# Variants of a minibinder against a DUF7723 protein

The target was a DUF7723 domain-containing protein from Eubacteriales, possibly a single domain of a longer chain. Its binding site combined an exposed strand edge with neighbouring helices bearing aromatic and polar side chains.

Target sequence: MKLQDKKKIADEADMIINGYAFTKKEDKVFVVHLESFHHVAVIFHDNIIETNMDEIECQIVLDYYHKNKEFLEKNYAEVL

Starting minibinder, 73 residues: NNLHHRLREWRIRIRLRPPGARRPDLISYRILIPEDVSEGASFRIARRVGRAIARAYGVDPDSEDATIEVTLQ

Computed backbone of the complex, before any changes:
Amino acid sequence: MKLQDKKKIADEADMIINGYAFTKKEDKVFVVHLESFHHVAVIFHDNIIETNMDEIECQIVLDYYHKNKEFLEKNYAEVL
Amino acid sequence: NNLHHRLREWRIRIRLRPPGARRPDLISYRILIPEDVSEGASFRIARRVGRAIARAYGVDPDSEDATIEVTLQ
Repeated sequence: MKLQDKKKIADEADMIINGYAFTKKEDKVFVVHLESFHHVAVIFHDNIIETNMDEIECQIVLDYYHKNKEFLEKNYAEVL
Repeated sequence: NNLHHRLREWRIRIRLRPPGARRPDLISYRILIPEDVSEGASFRIARRVGRAIARAYGVDPDSEDATIEVTLQ
């Protein structure tokens, strides 16, 4: 839980929405809250399947995910 | 080896104030573009993505309600 690990997570995230870092790996999206470090979620088929977040935070994360998922799903080589 | 790193990595940072919002949305997006696309063209592609995001939020990308920064990492 080093400060440098927070920066690395942020630098490697595919998108960051209001402090939530989203990283796509295979068919899942891993979500980390950058301020807390241990608030995490795993999204699979547009739903959170594993998390230690409470219900309110889960809804916030899902709202961010759905609003921005089209930009997460684009192939880097096929940009626009 | 240079052949393995033929991608430019861009970070698109976007600050948006959508209609009716009192708090801005802060969005950061990472994009990898092949180096055989010129740096100028890859900058324009990354900027176009940022502008598309602003429009998806209902914000005119040319208004004071949108700030779009594109940086090469």

The binder's second strand paired with the target's backbone at Asp14, Ile16 and Asn18, while its first helix lay across target Phe71 and reached Lys67, Asn68 and Leu80. All structures and outcomes here were computed, and none was confirmed by experiment. Each design made one edit to the binder that ranked best at the time, called the template.

## Tyr57Phe

Predicted affinity following Tyr57Phe turned out far lower. From the binder's helix, Tyr57 had rested against target Lys67 and Asn68 and hydrogen-bonded to the latter. With phenylalanine, the binder could not be placed reliably. Since only the hydroxyl was removed, a polar group appeared to matter here.

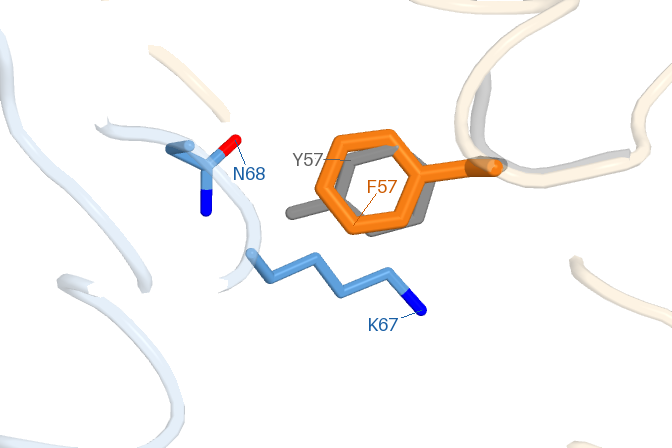
Tyr57Phe overlaid on the template's pose, with the old side chain gray, the new one orange, and target Lys67 and Asn68 blue. These views use one predicted model apiece and draw its polar contacts as dashes; only those that persist from model to model count as bonds in the text.

## Ile53Met

Ile53Met was a probable improvement in modelled binding. This helix position touched target Phe71 before and after, and binder Ile27 gained a contact with target Met15. Unbranched, flexible methionine may have fitted around the ring more easily than isoleucine. This design became the template.

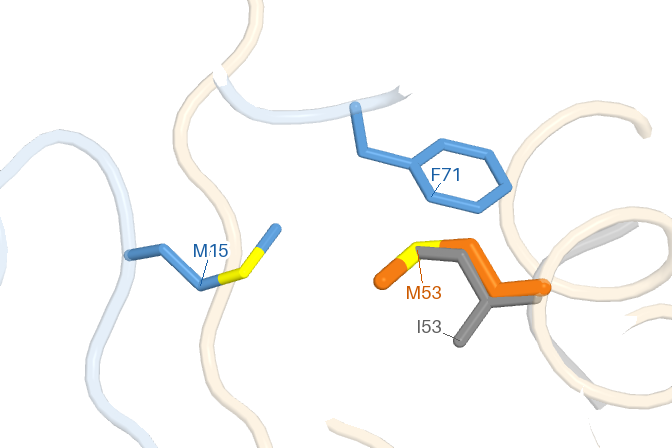
Ile53Met beside target Met15 and Phe71.

## Arg30Thr

With Arg30Thr, binding dropped sharply, per the model. On the second strand, Arg30 had paired with the backbone of target Asp14, formed a salt bridge with its side chain and hydrogen-bonded to the backbone of target Glu12. The variant gave no trustworthy complex. Threonine suits strands, but presumably lacked the reach and charge for this acidic patch.

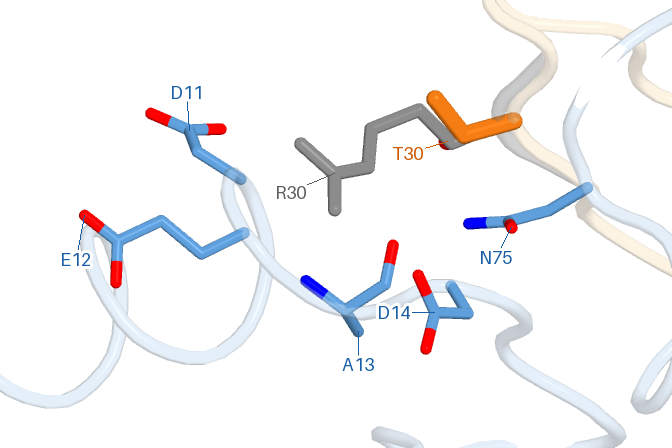
Arg30Thr overlaid on the template's pose, near target Asp11, Glu12 and Asp14.

## Leu32Gly

Computed affinity after Leu32Gly was essentially unchanged, and leucine stayed. In the template, this second-strand residue made backbone hydrogen bonds with target Asn75 and Ala77, whereas glycine only grazed target Tyr76. Gains elsewhere, including binder Val49 against target Phe71, may have offset the losses.

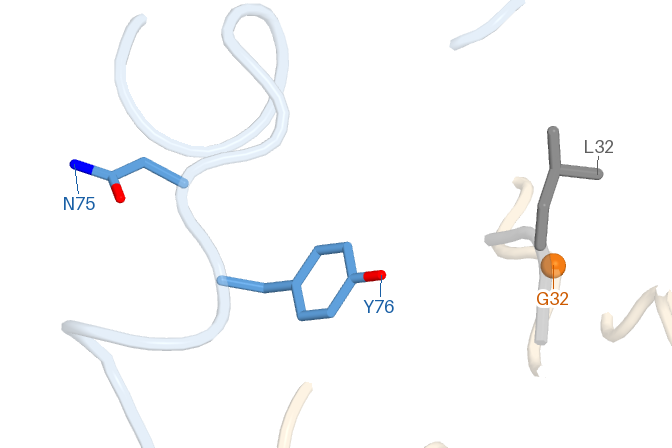
Leu32Gly with target Asn75 and Tyr76.

## Tyr29Trp

Tyr29Trp was a probable impairment to predicted binding. From the second strand, Tyr29 had nestled among target Met15, Phe71 and Asn75 and hydrogen-bonded to the target backbone at Phe71 and Lys74. Tryptophan kept only the packing with Met15 and Phe71, and binder Ser28 lost its packing against target Ile16. The larger ring apparently could not stand in for a well-placed hydroxyl.

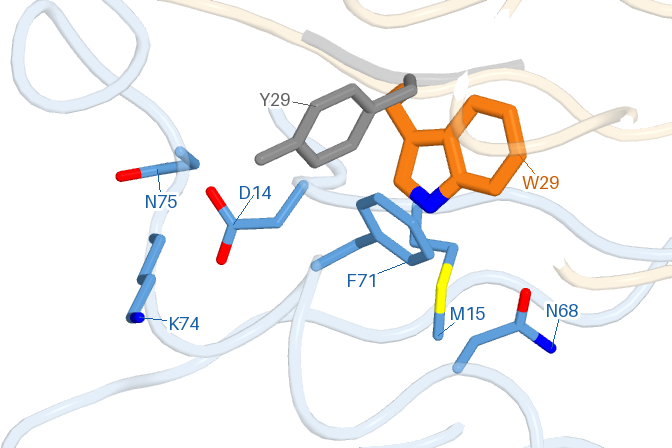
Tyr29Trp among target Met15, Phe71, Lys74 and Asn75.

## Leu26Tyr

When Leu26Tyr was tried, modelled binding fell steeply. This second-strand position kept its backbone pairing with target Asn18 but lost a further hydrogen bond to that residue, and binder Arg11 lost its bond to the backbone of target Ala13. The bulky ring may have shifted the strand, though these changes hardly explained so large a fall.

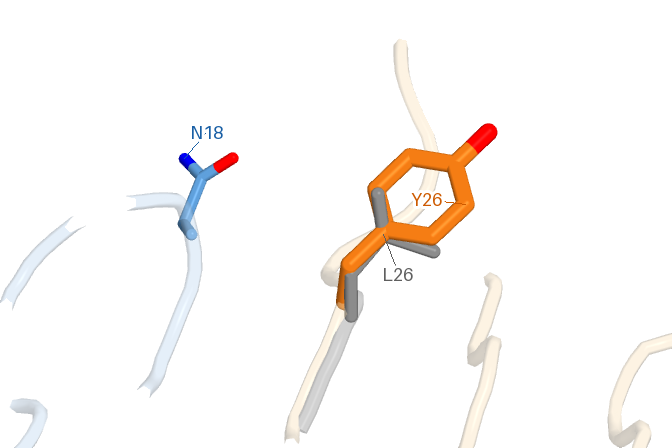
Leu26Tyr next to target Asn18.

## His5Met

Predicted affinity following His5Met came out about the same, and the edit was not kept. Neither residue made lasting contact with the target from this binder loop. The bond from binder Arg11 to target Ala13 disappeared here too, suggesting that losing it cost little.

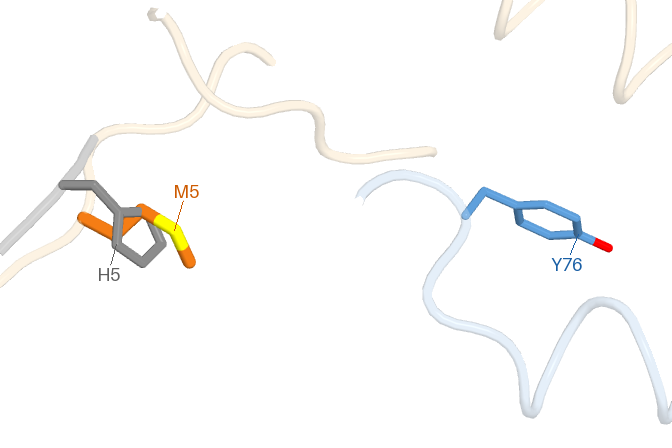
His5Met shown with target Tyr76.

## Met53Phe

Met53Phe was a likely setback for computed binding. Phenylalanine still met target Phe71 from the helix, but the contact between binder Ile27 and target Met15 was lost. As methionine outranked both isoleucine and phenylalanine, an adaptable shape seemed more useful here than hydrophobic bulk.

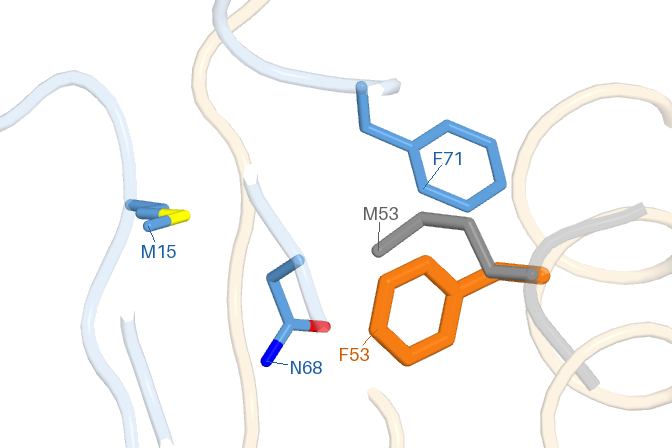
Met53Phe with target Met15, Asn68 and Phe71.

## Asp25Tyr

With Asp25Tyr, binding dropped in the prediction. Early in the second strand, aspartate had hydrogen-bonded to target Asn18; tyrosine leaned against target Tyr64 instead. Binder Ala52 and Met53 gained contacts with target Phe71 and Met15, respectively, but the extra packing apparently did not repay the lost polar bond.

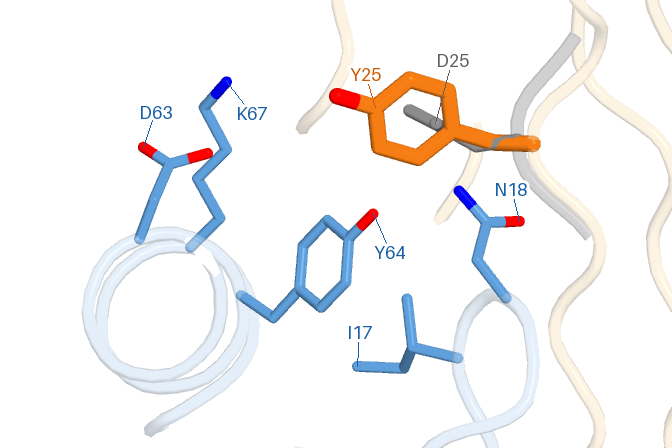
Asp25Tyr near target Ile17, Asn18 and Tyr64.

## Tyr29Glu

Expected affinity after Tyr29Glu turned out much lower. Tyrosine's ring had lain against target Met15 and Phe71, and with glutamate no dependable binding arrangement emerged. Putting a charge on that nonpolar surface would probably be costly, and a carboxylate cannot donate hydrogen bonds to backbone carbonyls.

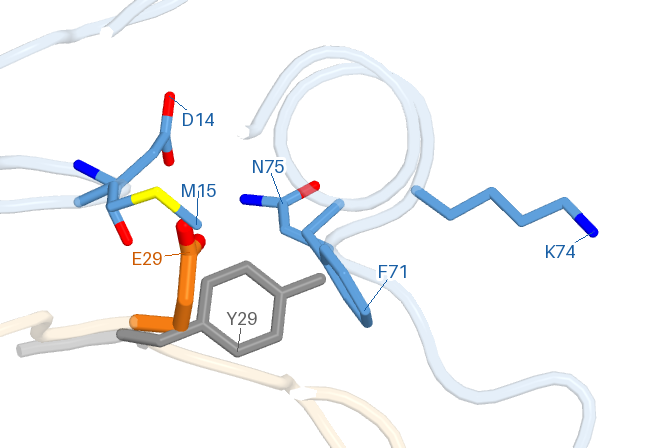
Tyr29Glu overlaid on the template's pose, among target Met15, Phe71, Lys74 and Asn75.

## Leu26Met

Leu26Met was probably a wash for predicted binding, so leucine remained. Unlike tyrosine, methionine preserved the hydrogen bonding from this position's backbone to target Asn18, and binder Asp25 added packing against the same residue. Either aliphatic side chain seemed compatible with the strand pairing.

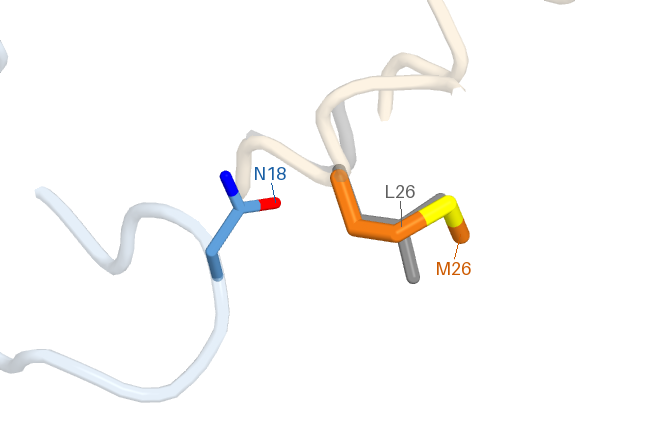
Leu26Met beside target Asn18.

## Tyr57Asn

When Tyr57Asn was tried, binding rose, per the model. Asparagine gave up the ring's packing against target Lys67 and Asn68 but kept a hydrogen bond to Asn68. Binder Val49 and Ala52 now reached target Phe71, although binder Arg11 lost target Ala13 and binder Ile27 lost target Met15. The shorter side chain may have let the helix settle while supplying the polar group that phenylalanine lacked. This design, also carrying Met53, became the template.

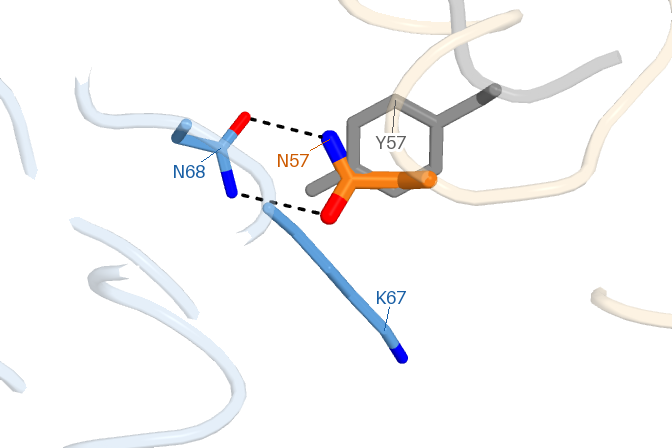
Tyr57Asn with target Lys67 and Asn68.

## Asn57Glu

Computed affinity following Asn57Glu was far lower. Asparagine had hydrogen-bonded to target Asn68, whereas glutamate left the binder's placement uncertain, despite the positive target Lys67 nearby. Tyrosine and asparagine can donate a side-chain hydrogen bond and phenylalanine and glutamate cannot, which suggested a need for a neutral donor.

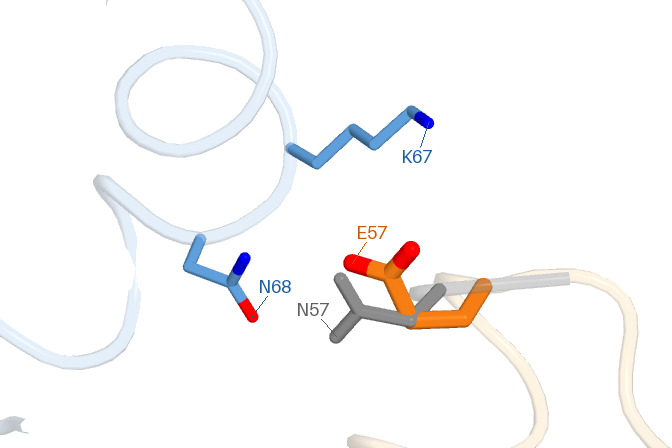
Asn57Glu overlaid on the template's pose, by target Lys67 and Asn68.

## Ile31Leu

Ile31Leu was a probable gain in modelled binding. Both isomers lay against target Tyr76 from the second strand, and binder Val49 lost its contact with target Phe71, so the contacts did not explain the result. Leucine's different branching may have matched the ring better. The edit joined Met53 and Asn57 in the template.

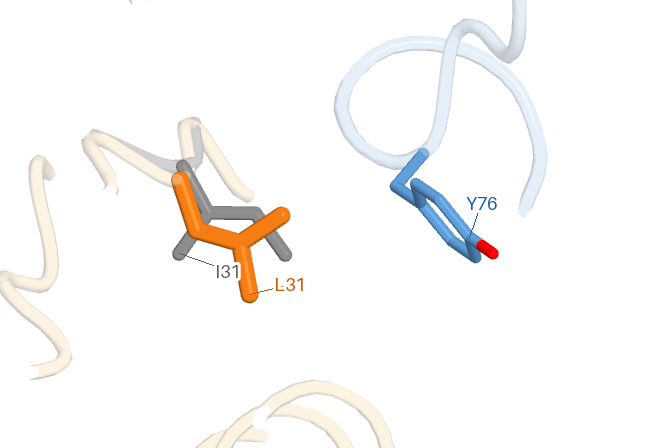
Ile31Leu against target Tyr76.

## Leu26Met alongside Leu31 and Asn57

With Leu26Met on this newer template, predicted binding held steady, and leucine was again retained. The backbone's bonds to target Asn18 were unaltered, supporting the view that this position worked mainly through its main chain.

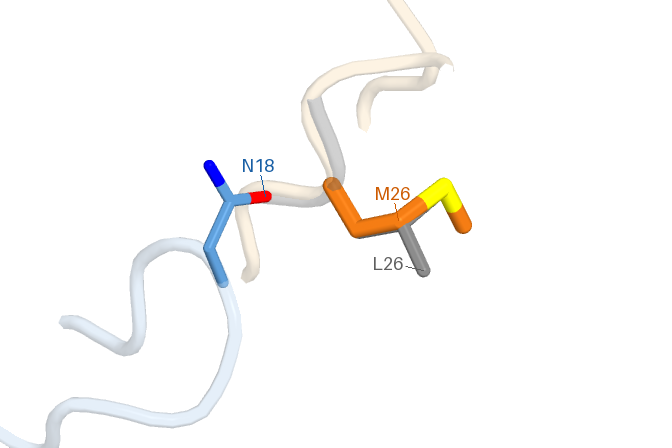
Leu26Met and target Asn18.

## Leu7Tyr

Modelled affinity after Leu7Tyr turned out about the same, leaving the template in place. Neither side chain engaged the target consistently from the binder's first strand. New contacts from binder Arg30 to target Glu12 and binder Val49 to target Phe71 brought no evident benefit.

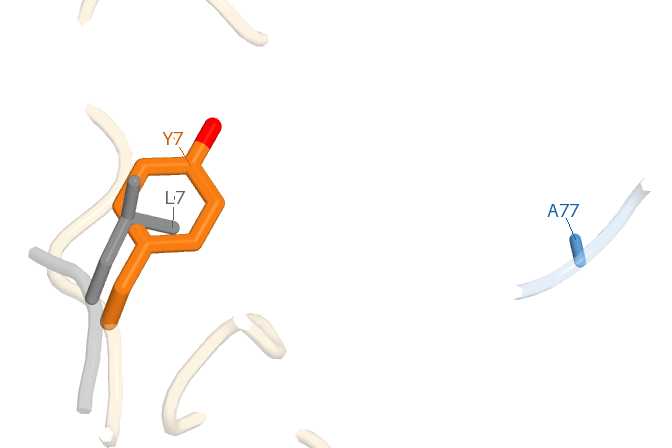
Leu7Tyr shown with target Ala77.

## The final design and the target's preferences

The best design carried Ile31Leu, Ile53Met and Tyr57Asn. It ranked far above the start in predicted binding, and its interface was modelled with confidence.

Final sequence: NNLHHRLREWRIRIRLRPPGARRPDLISYRLLIPEDVSEGASFRIARRVGRAMARANGVDPDSEDATIEVTLQ

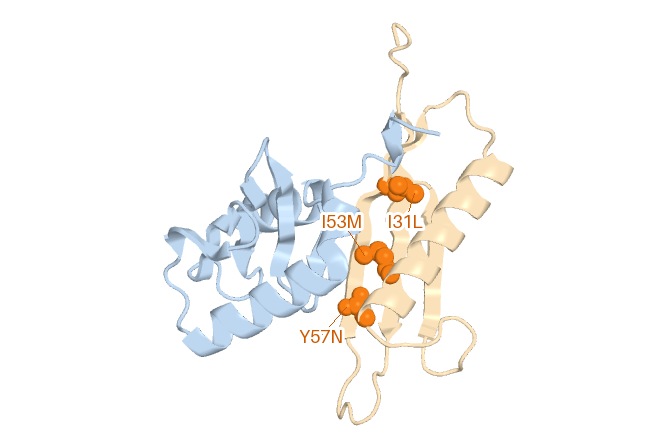
The final complex, with the target pale blue, the binder pale orange, and the side chains that differ from the start as orange spheres.

The predictions favored a binder strand whose backbone at positions 26, 28 and 30 paired with target Asn18, Ile16 and Asp14. Along it, they preferred aspartate at 25 for target Asn18, leucine or methionine at 26, tyrosine at 29 for target Met15 and Phe71, arginine at 30 by the acidic patch, and leucine at 31 against target Tyr76. On the binder's helix, they favored flexible, hydrophobic methionine at 53 over target Phe71 and a small, neutral hydrogen-bond donor at 57 facing target Asn68.

The edits tried at binder positions 5, 7 and 32 made little difference. The predictions argued against aromatic rings at 25, 26 and 53, tryptophan or glutamate at 29, threonine at 30, and phenylalanine or glutamate at 57.